# Tuning a minibinder against a DUF5067 protein

The target is a DUF5067 domain-containing protein from Eubacteriales.

Target sequence: MMKMGKRALLVACGCMLLLSGCTKSNIVQPDASEAEEPDFNVYNNIELDMDQFHEEVNEICLDEDDYPMADSIDFTIDEDKALIDVTVVVKDGTSGKDAAEYADAVLKSINDEAAVQDYNYGESGADTFGGFFQDRETHLKIYEKSAYESDGEPMYETDIPADTYMTFDIQD

Starting binder: RDEELRERKERYLARLIEKVPDPEIKARLEELFEEYRREAAKVGGEDAPRLYKEFQVIYQSYIEEAKQ

The predicted pose of the binder on its target:
């Protein structure tokens, strides 16, 4: 008897305190819905649609009006190694500055497609490649088209550590 | 461009809606999608990120339940 009455009283007091004290709370607890759905941001099993991933990145990054220097892009994501391999091919005669700016845009577009498909990734910005690169290392190669087609040397190659923004200083 | 990213997001949400056979969930997602489109088209559109996330949370909850 006493145990059951005590339990009922505790529950009632707890509910009244939460409801009356905070109006929902404290903002943190309004509750309900937003604060009390603790695992909404933990859908860690969102699978990327890789066909859409490549289609959207290509649609944006190979647009001749926006990126007249572009020839082709290839990227692969190795989840076991937390590594992204990115190959960017630009038309012959593309300046190092234009190639660097294009590669920067490509990485940001790769991130932003991931962020479209999985809201846990932050979008890219002026000084960040974005949340997809937070836990992934990137190996970047940039080729002129003729060098790429002849198995020649890239005009630029670098490793980008996880969670690192950098610009690409490409010699003309 | 921001407009291209918005169009990419809209295409993605439309694809998700097409995958949902449950008419009540589909109607809920369509309502959120319409709200998202209106908010995202505004200058400033500060609620667009919240609406985008709310949509995906509902969709992912549906997918997780359907796997059972």
């Amino acid at each position: 008897m006493m145990k059951m009455g005590k339990r009922a009283l505790l529950v009632a007091c707890g509910c009244m305190l939460l409801l009356s004290g905070c109006t929902k709370s404290n903002i943190v607890q309004p509750d309900a819905s937003e604060a009390e759905e603790p695992d909404f941001n933990v859908y860690n099993n969102i699978e990327l649609d890789m066909d859409q991933f490549h289609e959207e990145v290509n649609e944006i990054c190979l647009d001749e009006d926006d990126y007249p220097m572009a020839d082709s892009i290839d990227f692969t994501i190795d989840e076991d190694k937390a590594l992204i391999d990115v190959t960017v091919v630009v038309k012959d005669g593309t300046s190092g500055k234009d190639a660097a700016e294009y590669a920067d845009a490509v990485l940001k577009s790769i991130n932003d497609e991931a962020a479209v498909q999985d809201y846990n990734y932050g979008e890219s910005g002026a000084d960040t490649f974005g949340g997809f690169f937070q836990d992934r290392e990137t190996h970047l190669k940039i080729y002129e088209k003729s060098a790429y087609e002849s198995d020649g040397e890239p005009m630029y190659e670098t490793d980008i550590p996880a969670d690192t923004y950098m610009t690409f200083d490409i010699q003309d | 461009r921001d407009e291209e990213l918005r169009e990419r997001k809209e295409r993605y949400l439309a694809r998700l809606i097409e995958k949902v056979p449950d008419p009540e969930i589909k109607a809920r997602l369509e309502e959120l999608f319409e709200e998202y489109r209106r908010e995202a088209a505004k200058v400033g559109g500060e609620d667009a990120p919240r609406l985008y996330k709310e949509f995906q949370v509902i969709y992912q909850s549906y997918i997780e339940e359907a796997k059972q």

All structures here are modeled, so read every effect on binding as a prediction rather than a measurement.

## Helices 1 and 3

The first mutant is R11→F + E64→T, and predicted affinity falls. On binder helix 1, R11 forms a salt bridge with target E56, whereas phenylalanine rests against target L10. On helix 3, the shorter threonine loses E64's contact with target Y43. Either loss could matter, and the binder also shifts position.

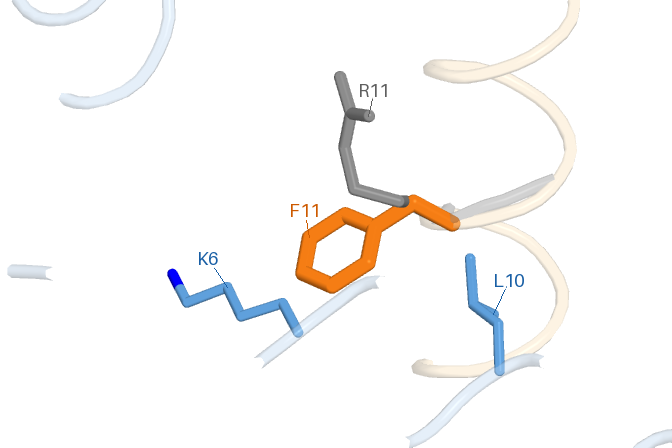
R11→F near target K6 and L10, with the old side chain overlaid in gray, the new one in orange and target residues in blue. Only one of the repeated predictions is pictured each time, with dashes for its possible hydrogen bonds; some don't hold up in repeat predictions, and the text doesn't count them.

V57→F + S61→Q, both on helix 3, leaves computed binding about where it started. Valine touches target F40 and Y119, while the larger ring reaches target P38, F40 and Y43. Position 61 only grazes the target with either side chain. Meanwhile, binder R15 loses its hydrogen bond to target Q52, so gains and losses may cancel.

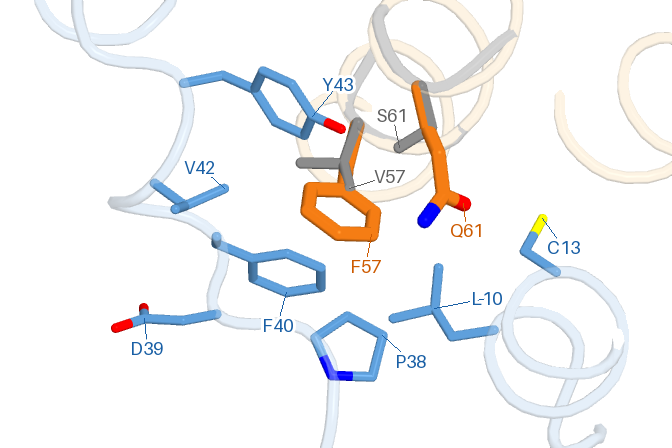
V57→F + S61→Q beside target P38, F40 and Y43.

E54→L + V57→F is predicted to bind far more tightly than the start. F57 again meets target P38, F40 and Y43, and one helical turn away, leucine adds packing against P38 where glutamate had no stable contact. Binder R50 also gains a salt bridge to target E37. Two hydrophobic side chains plausibly suit this patch of proline and aromatic rings, though neither mutation is tested alone. This becomes the best design so far, and both mutations carry forward.

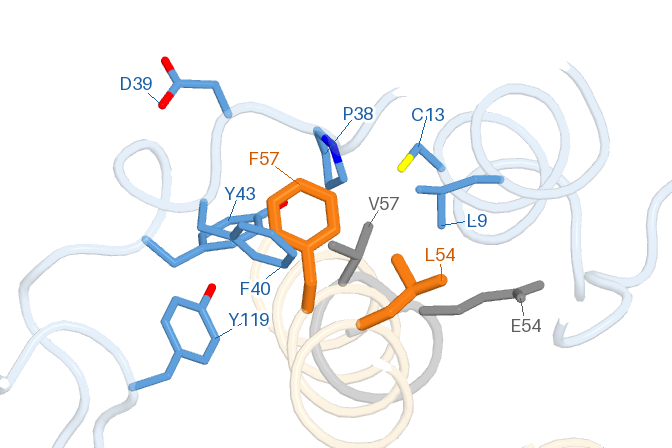
E54→L + V57→F with target P38, F40, Y43 and Y119.

Adding L5→M + Q60→L sends computed binding sharply down. On helix 1, methionine keeps the contact with target D112 and also reaches target E123. On helix 3, leucine touches target Y43 and I46, just as glutamine does. These local contacts don't explain the drop. The binder does move, however, and its K9 and Y12 lose hydrogen bonds to the target backbone at V116 and Q117.

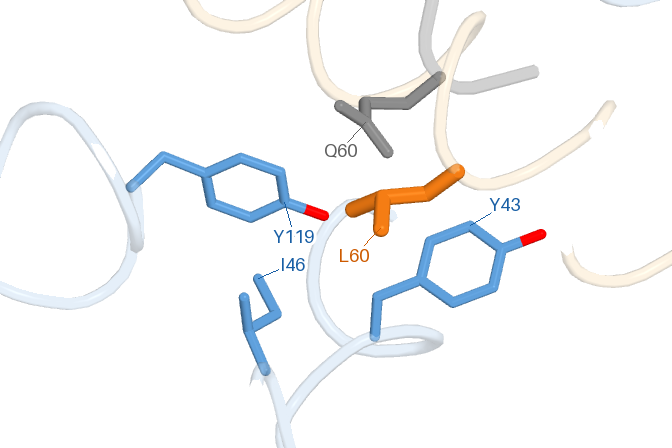
Q60→L among target Y43, I46 and Y119.

## Helix 2 and the neighboring helices

R28→E + D47→E + I58→Q is predicted to be harmless but brings no gain. On helix 2, position 28 gives up packing against target L19. On helix 3, E47 only brushes target A32, and position 58 trades a faint contact with target A12 for faint ones along the target's N26–V28 loop. Binder Y36 gains a hydrogen bond to that loop's backbone, perhaps offsetting the lost packing. The best design so far stays the same.

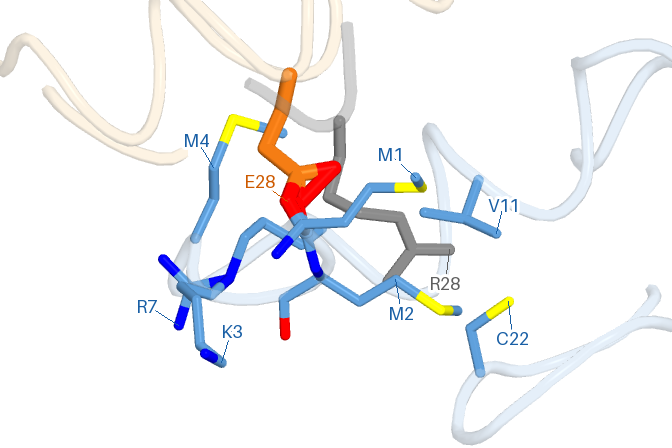
R28→E near target K3, R7 and V11.

With E4→M + S61→Q, predicted affinity falls steeply. In the best design so far, binder E4 on helix 1 lies against target I60, and binder S61 against target Y43. Both contacts fade to a light touch, and binder R8 and K9 come away from target V116. A greasier or longer side chain does not guarantee closer packing.

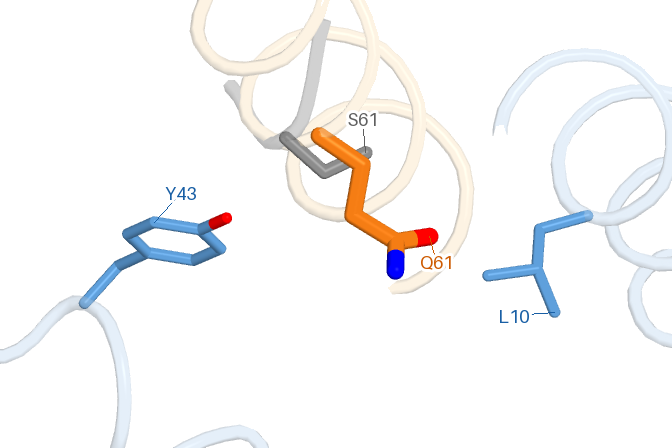
S61→Q with target L10 and Y43.

Y36→F + K53→F is predicted to be very harmful. Before the change, Y36 on helix 2 sits against target P30, and K53 on helix 3 against target F40 and Y119. The mutant has no reliable modeled placement, so its contacts are unknown. Lysine's flexible chain and positive charge can suit aromatic neighbors, but removing the tyrosine hydroxyl could equally be responsible.

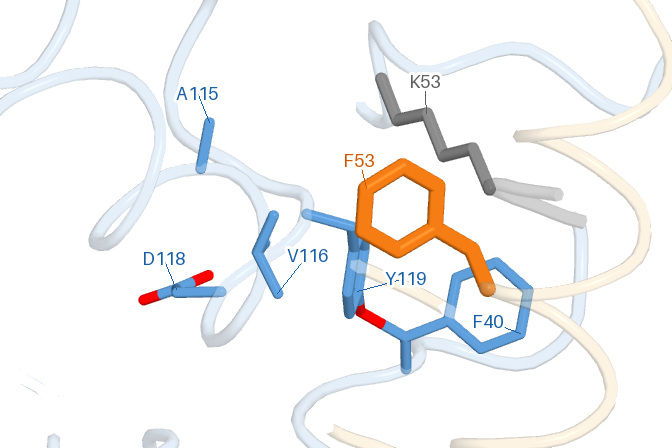
K53→F with target F40, V116 and Y119.

R11→K + R28→E + E64→D is predicted to bind much more weakly. Lysine keeps the salt bridge to target E56 and adds one to target E59, while aspartate still touches target Y43. Position 28 loses target L19, although the earlier mutant containing R28→E tolerates that. The cost may lie in the wider rearrangement, which separates binder R8 from target V116 and binder Q60 from target I46.

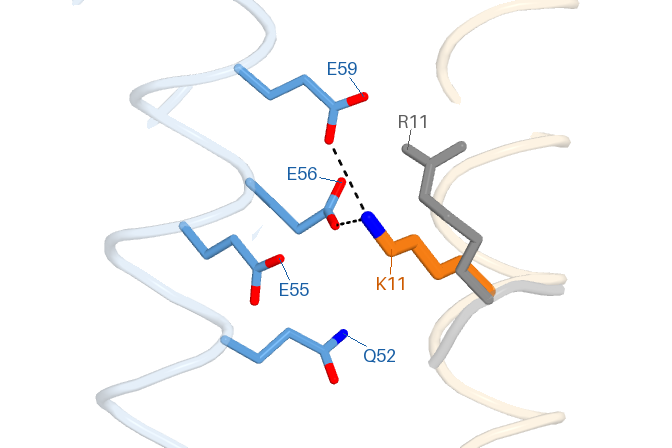
R11→K facing target Q52, E55, E56 and E59.

Computed binding goes down for E39→M + R50→W. On helix 2, methionine loses E39's packing against target P30. On helix 3, tryptophan spreads over target R7, E37 and F40 but cannot reproduce arginine's salt bridge to E37. The extra surface apparently fails to repay these losses, which come with lost hydrogen bonds from binder K9 and Y12 to the target backbone.

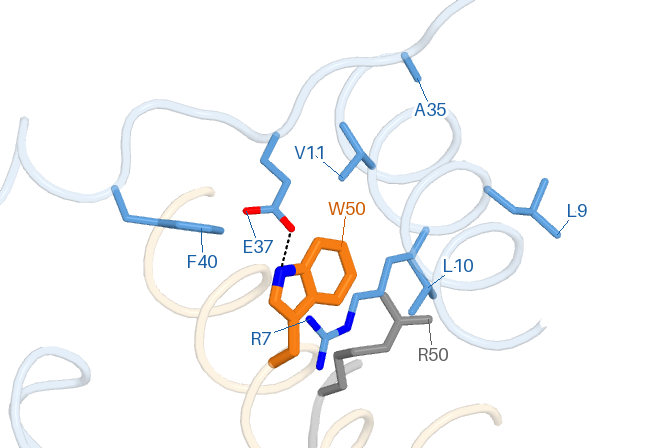
R50→W near target R7, E37 and F40.

E24→K + E35→A, both on helix 2, makes predicted affinity fall a long way. Binder E24 has no lasting contact, E35 only skims target I27, and neither replacement engages the target, so direct contacts offer little explanation. The pair makes the binder more positive, which might affect how it settles on the target.

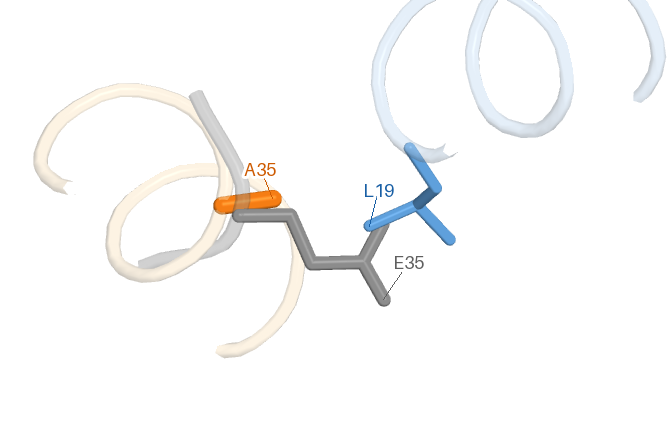
E35→A shown with target L19.

## Helix 3 and the target loops

R28→E + D47→E + S61→Q is predicted to be harmful. Neither new glutamate holds a contact, and R28's packing against target L19 is gone. Glutamine still meets target Y43, as serine does. The earlier harmless triple has I58→Q in place of S61→Q, so where the glutamine goes seems to matter, but the comparison cannot separate a benefit at 58 from a penalty at 61.

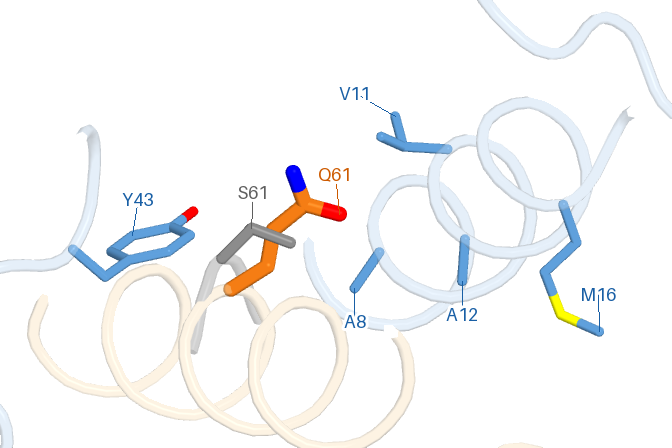
S61→Q near target A12, M16 and Y43.

For D47→E + I58→Q + Q60→L, predicted affinity rises. Where isoleucine hardly reaches the target, Q58 nestles against target I27 and V28 and hydrogen-bonds to the V28 backbone. An amide suits a loop with backbone groups free to pair. L60 keeps glutamine's contacts with target Y43 and I46 using a fully nonpolar side chain, while position 47 still has no stable partner. Binder S61 also gains a backbone hydrogen bond to target Y43.

All three mutations appear in earlier mutants that bring no improvement, so the benefit seems to depend on the combination. They carry forward together in what is now the best design so far.

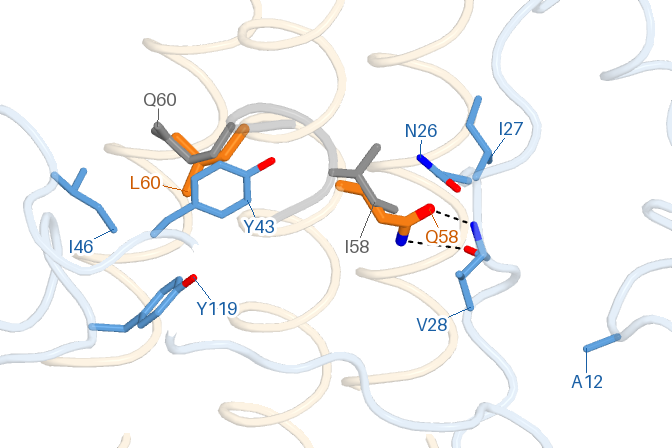
I58→Q + Q60→L with target I27, V28, Y43 and I46.

## Charged and aromatic positions across the interface

On this new background, L5→M + R11→K + E64→D leaves predicted affinity essentially unchanged. Methionine touches target D112 and E123 as leucine does. Lysine keeps the salt bridge to target E56 and adds target E59, and aspartate turns a glancing contact with target Y43 into a hydrogen bond. These gains may be offset as binder R8 loses packing against target E113 and V116. The mutations are not kept.

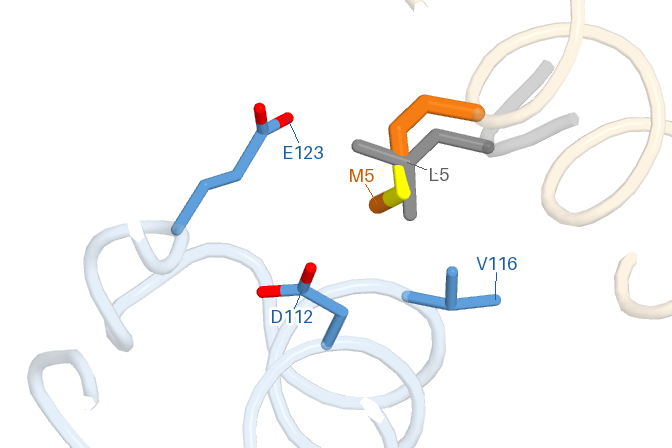
L5→M beside target D112, V116 and E123.

Y12→I + K53→L + Q58→M drives computed binding far down. The model cannot place this mutant with confidence, so only the old contacts offer clues. Y12 on helix 1 lies against target Q52, V116 and Q117 and hydrogen-bonds to the Q117 backbone. Binder K53 contacts target F40 and Y119, and Q58 bonds to the target's V28 backbone. Nonpolar replacements probably cannot supply the same mix of packing and polar interactions, but no single mutation can be blamed.

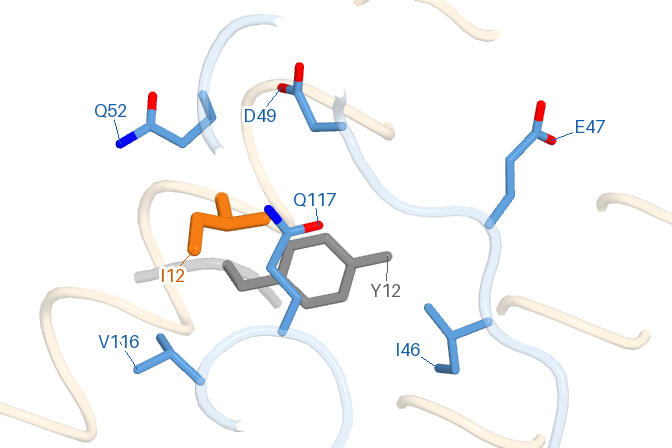
Y12→I with target Q52, V116 and Q117.

Much weaker binding is predicted for R1→H + R28→H + Q58→R. Position 1 has no stable contact before or after, and position 28 loses only a faint one with target G21. The clearest local change is at 58, where arginine gives up the packing and hydrogen bond at target I27 and V28 and merely grazes target L10. That is a likely cause, though it is not isolated.

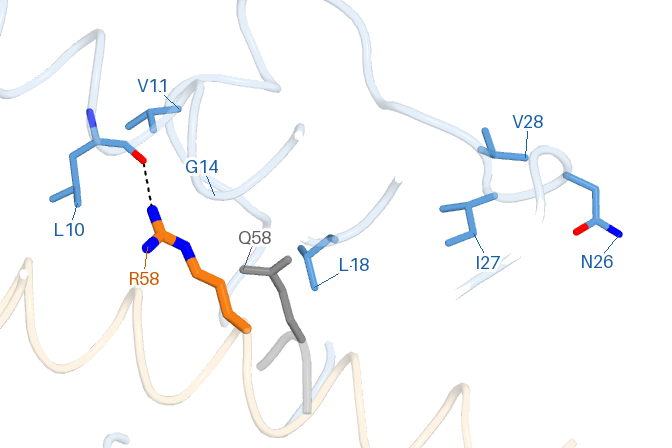
Q58→R near target L10, I27 and V28.

With K19→E + R28→E + R50→Y, computed binding goes down. K19 on helix 1 forms a salt bridge with target D49, and glutamate puts a like charge there instead. Tyrosine lies against target E37 and F40 but loses arginine's salt bridge, echoing R50→W. Binder E28 picks up a contact with target K3, apparently too little to make up for the lost charge pairing.

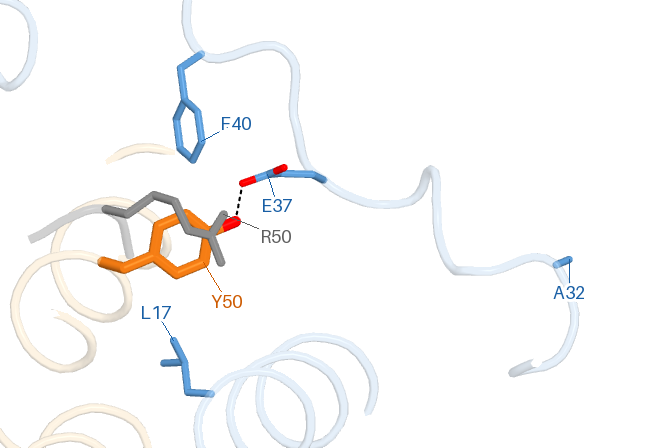
R50→Y with target A32, E37 and F40.

## The whole interface

The best design overall carries D47→E + E54→L + V57→F + I58→Q + Q60→L. It is predicted to bind far more tightly than the start, and its interface is modeled with confidence.

Final binder: RDEELRERKERYLARLIEKVPDPEIKARLEELFEEYRREAAKVGGEEAPRLYKLFQFQYLSYIEEAKQ

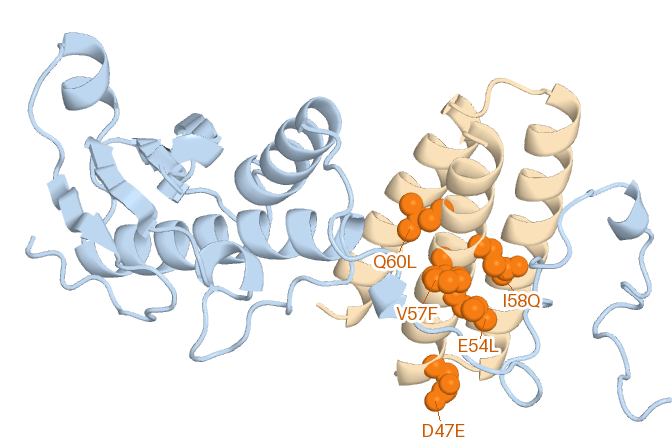
The final complex, with the target in pale blue, the binder in pale orange and side chains that differ from the start as orange spheres.

On binder helix 3, the predictions favor hydrophobic side chains facing target P38, F40, Y43 and I46: leucine at 54, phenylalanine at 57 and leucine at 60. Beside them they favor glutamine at 58 for the target's V28 backbone and a small serine at 61 next to target Y43. The best design also retains K53 against target F40 and Y119, and Y36 and E39 on helix 2 against target P30.

The predictions also favor positive side chains opposite the target's acids. Binder R8 pairs with target E113, R11 with target E56, R15 and K19 with target D49, and R50 with target E37. Binder R8, K9 and Y12 hold helix 1 against target V116 and Q117, and many mutants with lower predicted affinity lose part of that grip.

The models argue against trading those salt bridges for aromatic bulk, placing an acid near target D49, or making binder positions 12, 53 and 58 nonpolar together. Because every mutant combines mutations, these preferences are better supported as a set than one residue at a time.